# Side-chain swaps in a nanobody against a putative thioesterase

The target was a putative 4-hydroxybenzoyl CoA thioesterase from Pseudomonadota.

Target sequence: MIYRRKVPIEFNHCDPAGIVFYPRYFEMTNSMVENFFREVMDYPFARMMSEGVGTPTVKIEMEFRAPSRLGEVLDWALIVRRIGRTSARLRVSAHGGTELRLNGDLTLVFASLTGKALPWPDSIWSRLETIRQREPNEPA

Starting nanobody, numbered sequentially: QVQLVESGGGLVQPRGSLRLSCAASGFTFKILYMSWYRQAPGKEREMVSTIFSASGSANYSDSVKGRFTISRDNAKNTVYLHMNSLKPEDTAVYYCNAGSSRGDPWGQGTQVTVSS

The predicted pose of the binder on its target:
Amino acid sequence: MIYRRKVPIEFNHCDPAGIVFYPRYFEMTNSMVENFFREVMDYPFARMMSEGVGTPTVKIEMEFRAPSRLGEVLDWALIVRRIGRTSARLRVSAHGGTELRLNGDLTLVFASLTGKALPWPDSIWSRLETIRQREPNEPA
Amino acid sequence: QVQLVESGGGLVQPRGSLRLSCAASGFTFKILYMSWYRQAPGKEREMVSTIFSASGSANYSDSVKGRFTISRDNAKNTVYLHMNSLKPEDTAVYYCNAGSSRGDPWGQGTQVTVSS
């Protein structure tokens, strides 16, 4: 399953030359993760907080392939690559038309508000496993 | 003073059943989740199951999935672990743990022994 969003590039995303300033991509990345949990997982961040948990990002690796400019609309995609008992590895990408603008790998940990890693609720883990996309030659 | 009290442990035959209880008291703030952990002699403490108070969602370790059921009475701040189809490998001290915005206290534990 691939989760997709269209994201317009607005003035507040850009440097004075009208090119996206790279930290704004991290805000867009976080929005992808939040809306994925809300729309696909039926597990919005507000409900996680009411249960004393969250999904802090513990690692992010980004590759910026080409600039994006004011007025463009980017096609963002998010996939679930791997699921641990207390973690998830996600991949994101953004395209302008057919051109790859960035890709990234994120590691989330399911954790209490005090920072203790917790196993996912079984229903959430099962849903993540159902929708994930395996890498070629990935062990079972 | 926050206190968790486990009860219901004991000696049981293989394939038998037990129900553990963990009652929480002395909390001045909301308990957000409650967990059971266990520790067998010479082994590290391991998670058995957690129940989240708002949704009632739960998780189970692979070793107990399908045999154990966690439940909770939010009004009494009590969590239960219904253990069925018990095996000698389930022999351990079972500990209750509660999560809140202010800390994650532990109980003193209750012994479960499954005879071989």

All structures and binding effects here were computed rather than measured, and would need experimental confirmation.

## 1. Y33L

With Y33L in the binder, the complex was predicted to form far less readily. Y33, in CDR1, had rested against target S112 and L118, and the variant could not be placed reliably. Leucine probably lacked the reach and flat face of the ring.

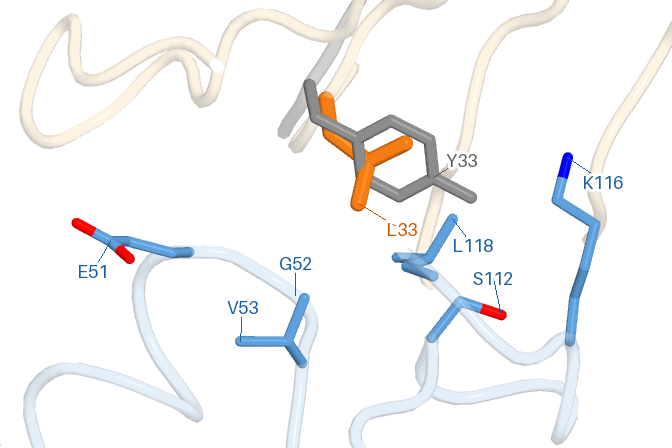
Y33L near target V53, S112 and L118, with the old side chain gray, the new one orange and target residues blue. These views use one predicted model apiece and draw its polar contacts as dashes; the text counts only contacts that most of the models share.

## 2. N59V

N59V likely disfavored complex formation, and strongly. In CDR2, N59 had hydrogen-bonded to the backbone of target P119 and lain against P119 and P121. No dependable binding mode emerged with valine, perhaps because its side chain cannot hydrogen-bond.

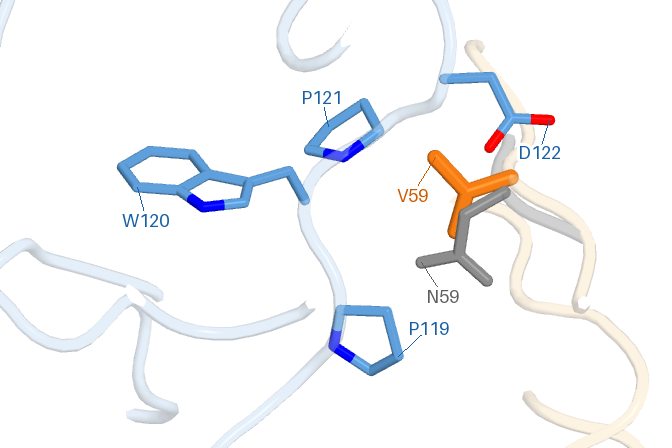
N59V, laid onto the earlier pose, beside target P119, W120, P121 and D122.

## 3. S55D and D104T

For S55D with D104T, the model returned severely impaired binding. S55 in CDR2 had hydrogen-bonded to target E51, while D104 in CDR3 had a hydrogen bond to target T114 and a salt bridge to K116. The variant's placement was uncertain. Repulsion from E51, loss of the bridge, or both could have been responsible.

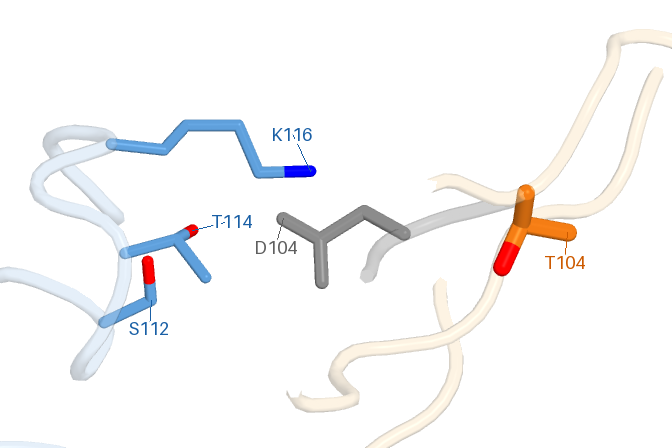
D104T, laid onto the earlier pose, beside target S112, T114 and K116.

## 4. L32V and Y33L

L32V with Y33L was annotated as probably a much worse binder. These CDR1 residues had covered target E51, G52, S112 and L118, and no convincing complex remained. Y33L had already done badly alone, so the cost of the shorter valine was unclear.

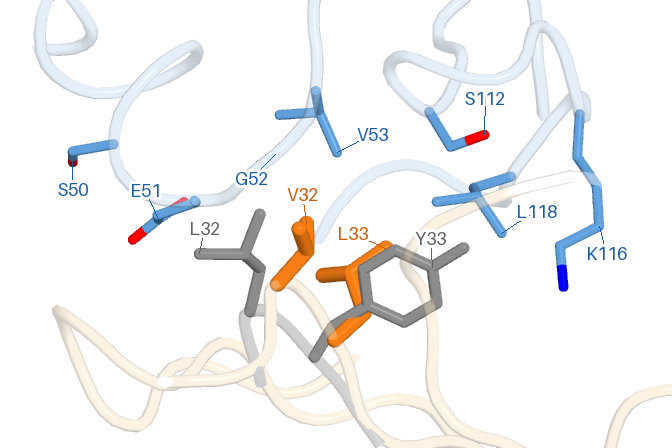
L32V and Y33L, laid onto the earlier pose, near target E51, G52, S112 and L118.

## 5. L32N and D104Y

The variant with L32N and D104Y was compared with the incumbent, still the starting design, and its predicted binding was judged far worse. Its geometry was unresolved. Asparagine put a polar amide where leucine had met target E51 and G52, and tyrosine removed the charge paired with target K116. Either swap might have hurt.

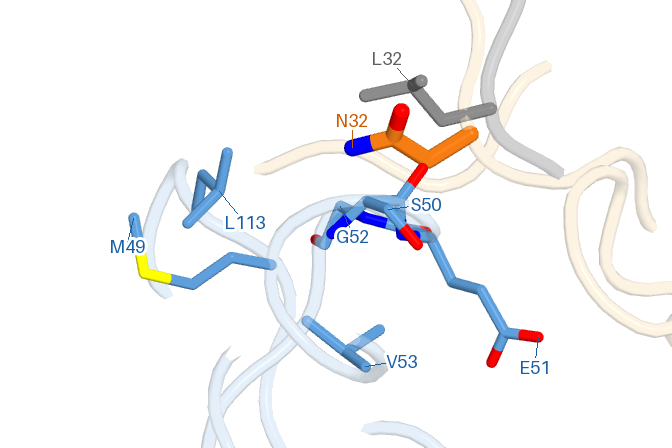
L32N, laid onto the earlier pose, near target E51, G52 and L113.

## 6. L32Y and S57T

Introducing L32Y and S57T sharply lowered predicted affinity. Binder L32 had fitted against target E51 and G52, whereas S57 in CDR2 had only grazed target P121 and S123. The variant had no trustworthy placement. The bulky tyrosine seemed the likelier cause, though this pair could not establish that.

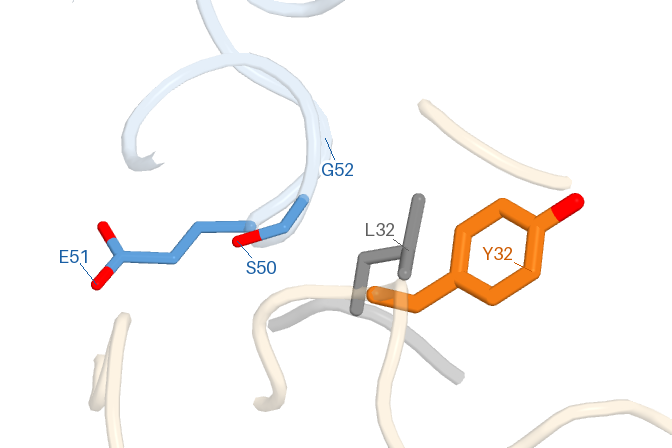
L32Y beside target S50, E51 and G52.

## 7. L32H and D104N

With L32H and D104N, the complex was expected to form far less readily. Histidine brought a polar ring to the leucine site by target E51 and G52. Asparagine kept aspartate's shape but lost the charge for the salt bridge to target K116. No reliable arrangement was found, and the effects could not be separated.

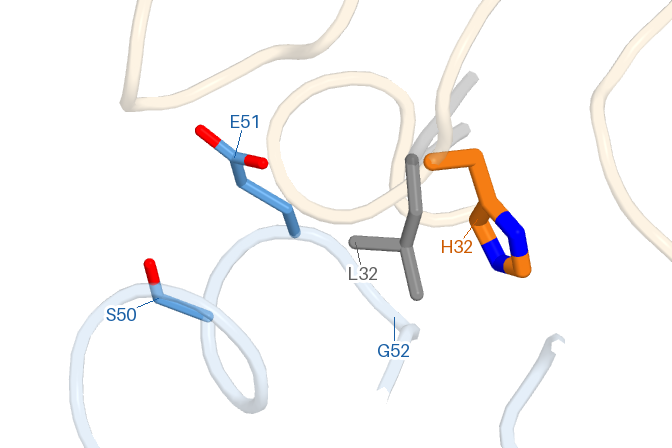
L32H beside target S50, E51 and G52.

## 8. Y33R

Y33R likely disfavored complex formation by a wide margin. The ring against target S112 and L118 became a flexible, positive side chain, and the binding mode became uncertain. Repulsion from target K116 was possible, but the similar result with leucine pointed to loss of the ring.

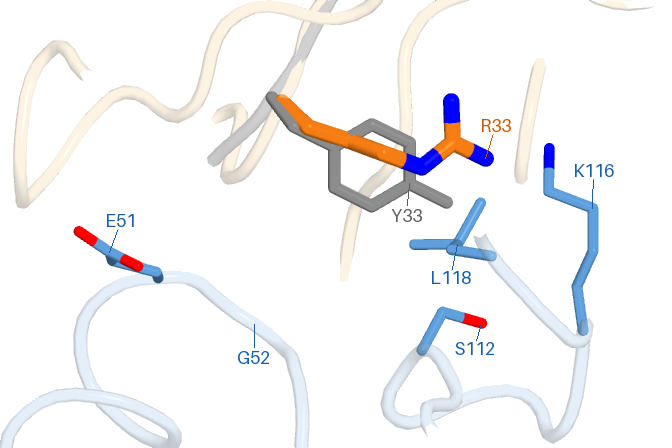
Y33R, laid onto the earlier pose, near target S112, K116 and L118.

## 9. S57H

For S57H, the model returned improved binding. Serine had only brushed target P121 and S123, whereas histidine nestled against Y43, P121 and I124. Its ring apparently reached a largely nonpolar patch that serine was too small to cover. This variant became the incumbent.

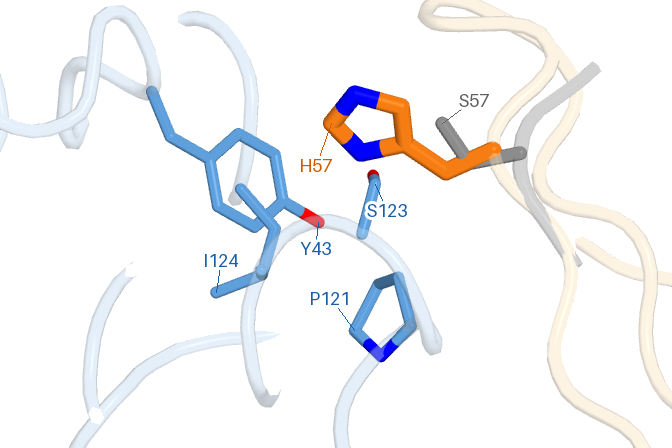
S57H among target Y43, P121, S123 and I124.

## 10. L32I

L32I was marked as probably a much worse binder. Leucine's contact with target E51 and G52 gave way to an unresolved complex. Isoleucine has the same size and similar hydrophobicity but branches nearer the backbone, which suggested that shape mattered here.

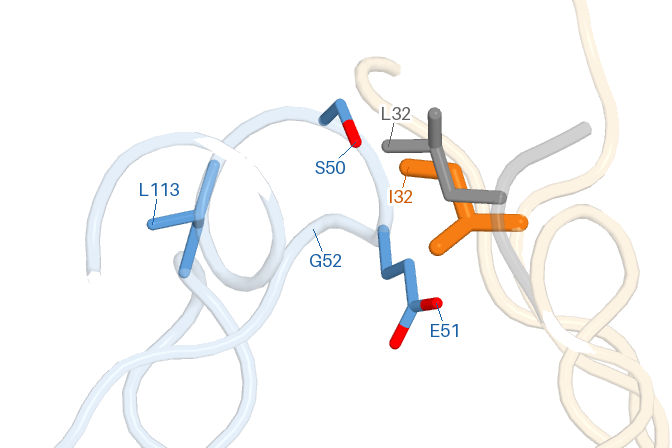
L32I near target S50, E51, G52 and L113.

## 11. F52L

Against the incumbent, the F52L variant's computed binding was judged far worse. F52 in CDR2 had sat among target E51, V53, F110 and P121. The variant could not be positioned with confidence, plausibly because leucine underfilled this mostly hydrophobic site.

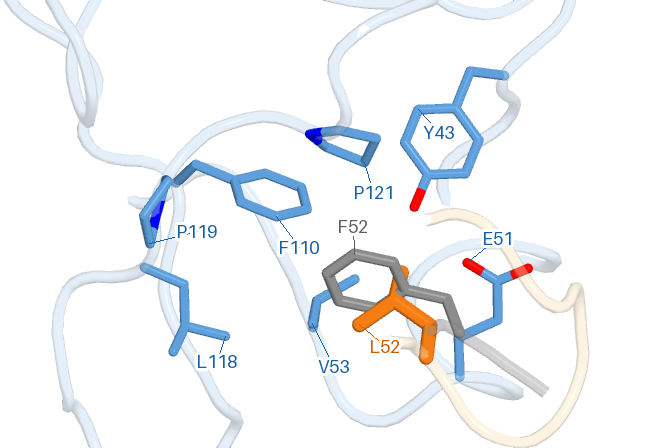
F52L among target E51, V53, F110 and P121.

## 12. F52Y and G99L

Introducing F52Y and G99L kept predicted affinity about the same. Tyrosine retained the contacts with target E51, V53, F110 and P121, consistent with a preference for a ring. In CDR3, L99 reached target G52, where glycine had lacked a steady partner. The swaps might have been neutral or offset each other, and this variant was not carried forward.

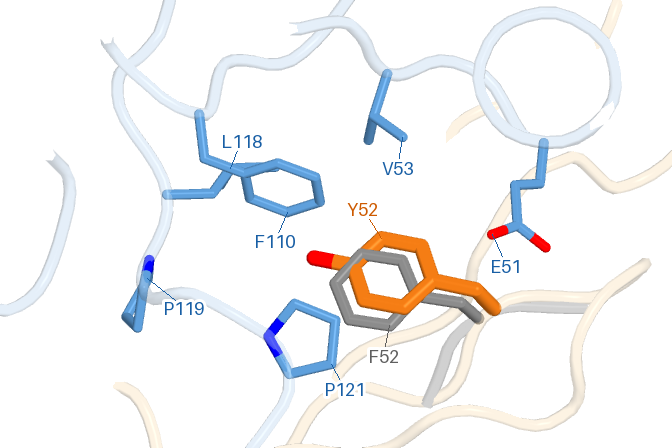
F52Y among target E51, V53, F110 and P121.

## 13. L32Y

With L32Y alone added to the incumbent, the complex was predicted to form far less readily. No credible placement replaced leucine's fit against target E51 and G52. Tyrosine was therefore damaging without S57T, perhaps because it was too large to sit against that stretch of backbone.

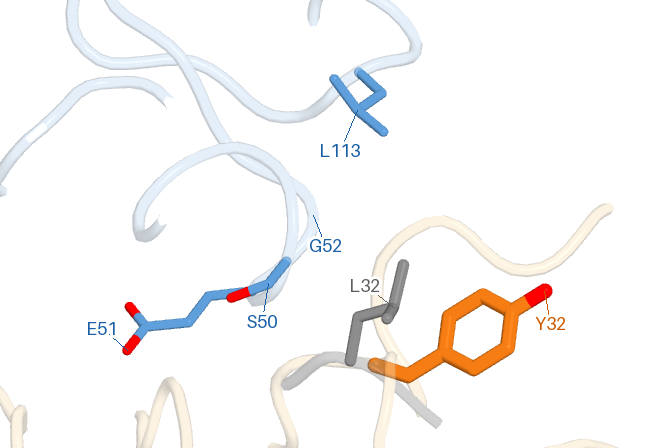
L32Y near target S50, E51, G52 and L113.

## 14. A58H

A58H likely left complex formation about unchanged. This CDR2 position hydrogen-bonded to target D122 backbone to backbone with either residue, which may explain the tolerance. A new salt bridge from binder K65 to D122 brought no clear gain, and the incumbent stayed.

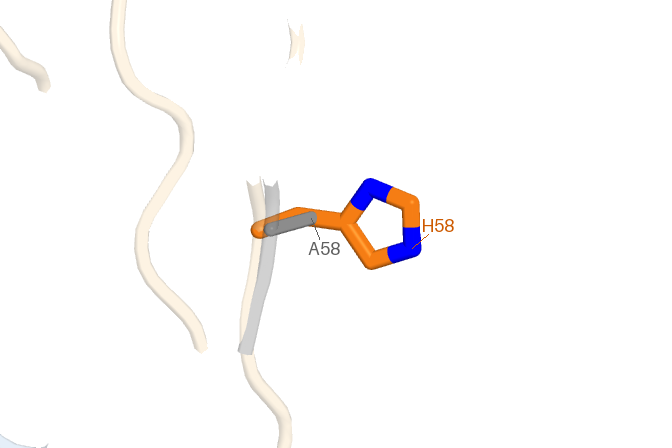
A58H, with no target residue close enough to be drawn.

## 15. A58T and N59H

For A58T with N59H, the model indicated improved binding. T58 kept the backbone bond to target D122. Binder N59 had bonded to the backbone of target P119 and touched P121, whereas H59 lay against P119 and hydrogen-bonded to D122 and the backbone of W120. Binder K65 also gained its salt bridge to D122.

That bridge had appeared with A58H without benefit, so the bonds from H59 were a plausible explanation, although neither swap was tested alone. Both joined S57H in the incumbent.

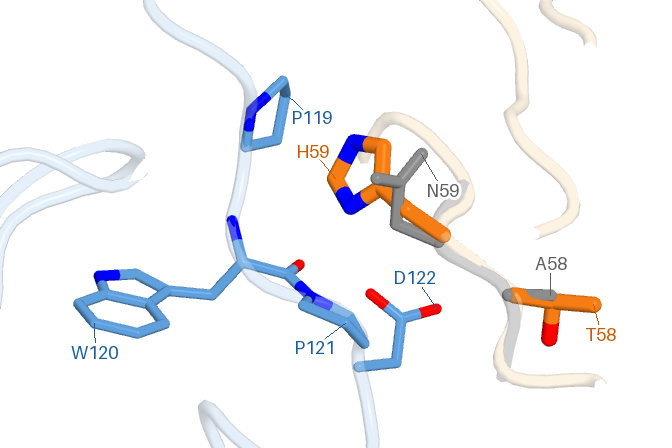
A58T and N59H beside target P119, W120, P121 and D122.

## 16. G99L and S101K

G99L with S101K, both in CDR3, was annotated as probably a better binder. L99 added contact with target G52, position 101 had no steady partner before or after, and binder D104 lost its hydrogen bond to target T114. The extra packing may have helped, but G99L had brought no net gain alongside F52Y, so the contacts did not fully explain the result. Both swaps were kept.

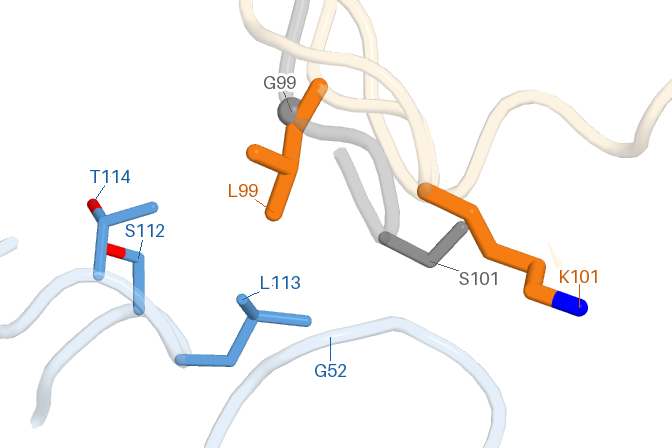
G99L and S101K with target G52, S112, L113 and T114.

## 17. S53K

The S53K variant was weighed against the incumbent, and its modelled binding was judged far worse. S53 in CDR2 had lightly touched target S50 and E51, while lysine found no lasting partner. Binder F52 lost contact with target P121, and binder A54 lost its backbone hydrogen bond to target E51, although binder D104 regained its bond to T114. The long side chain may have disturbed the loop.

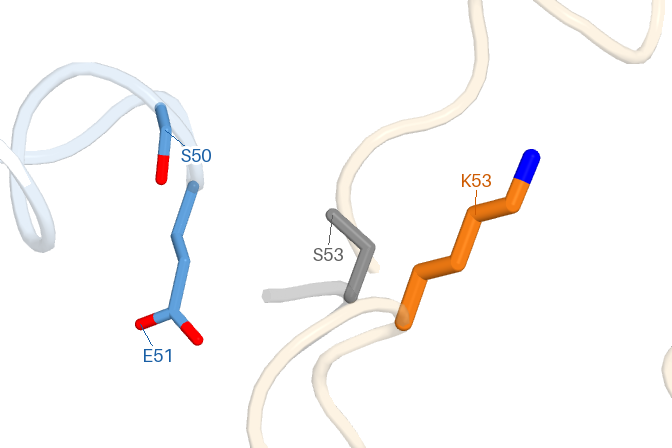
S53K beside target S50 and E51.

## The final design

The best design was variant 16, carrying S57H, A58T, N59H, G99L and S101K. It was predicted to bind far better than the start, and its interface was modelled with confidence.

Final sequence: QVQLVESGGGLVQPRGSLRLSCAASGFTFKILYMSWYRQAPGKEREMVSTIFSASGHTHYSDSVKGRFTISRDNAKNTVYLHMNSLKPEDTAVYYCNALSKRGDPWGQGTQVTVSS

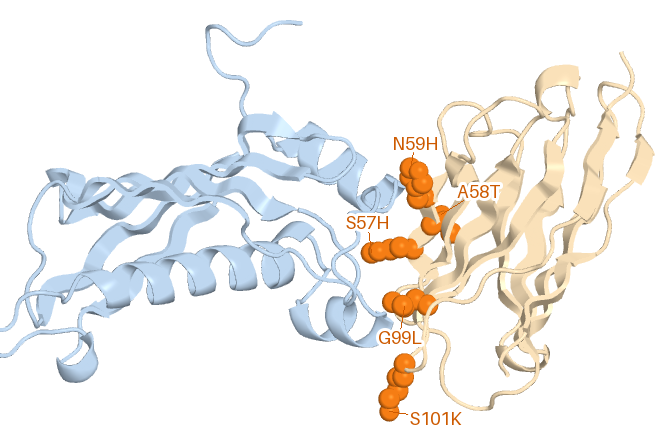
The whole final complex, with the target pale blue, the binder pale orange and side chains that differ from the start as orange spheres.

## What this target wanted from a binder

The predictions favored a closely fitted core: binder L32 against target E51 and G52, binder Y33 against target V53, S112 and L118, and an aromatic ring at binder position 52 against target V53, F110 and P121. Beside this core, binder A54 and S55 hydrogen-bonded to target E51.

The only predicted gain traced to a single swap came from histidine at binder position 57, which reached target Y43, P121 and I124. Binder T58 and H59 were favored as a pair, offering hydrogen bonds to the target stretch from P119 to D122. Binder L99 and K101 were also favored together, with only the leucine making steady contact.

The predictions argued against reshaping binder L32, removing the rings at 33 or 52, and placing valine at 59 or lysine at 53. Keeping binder S55 and D104 looked prudent, though they were changed only alongside other swaps.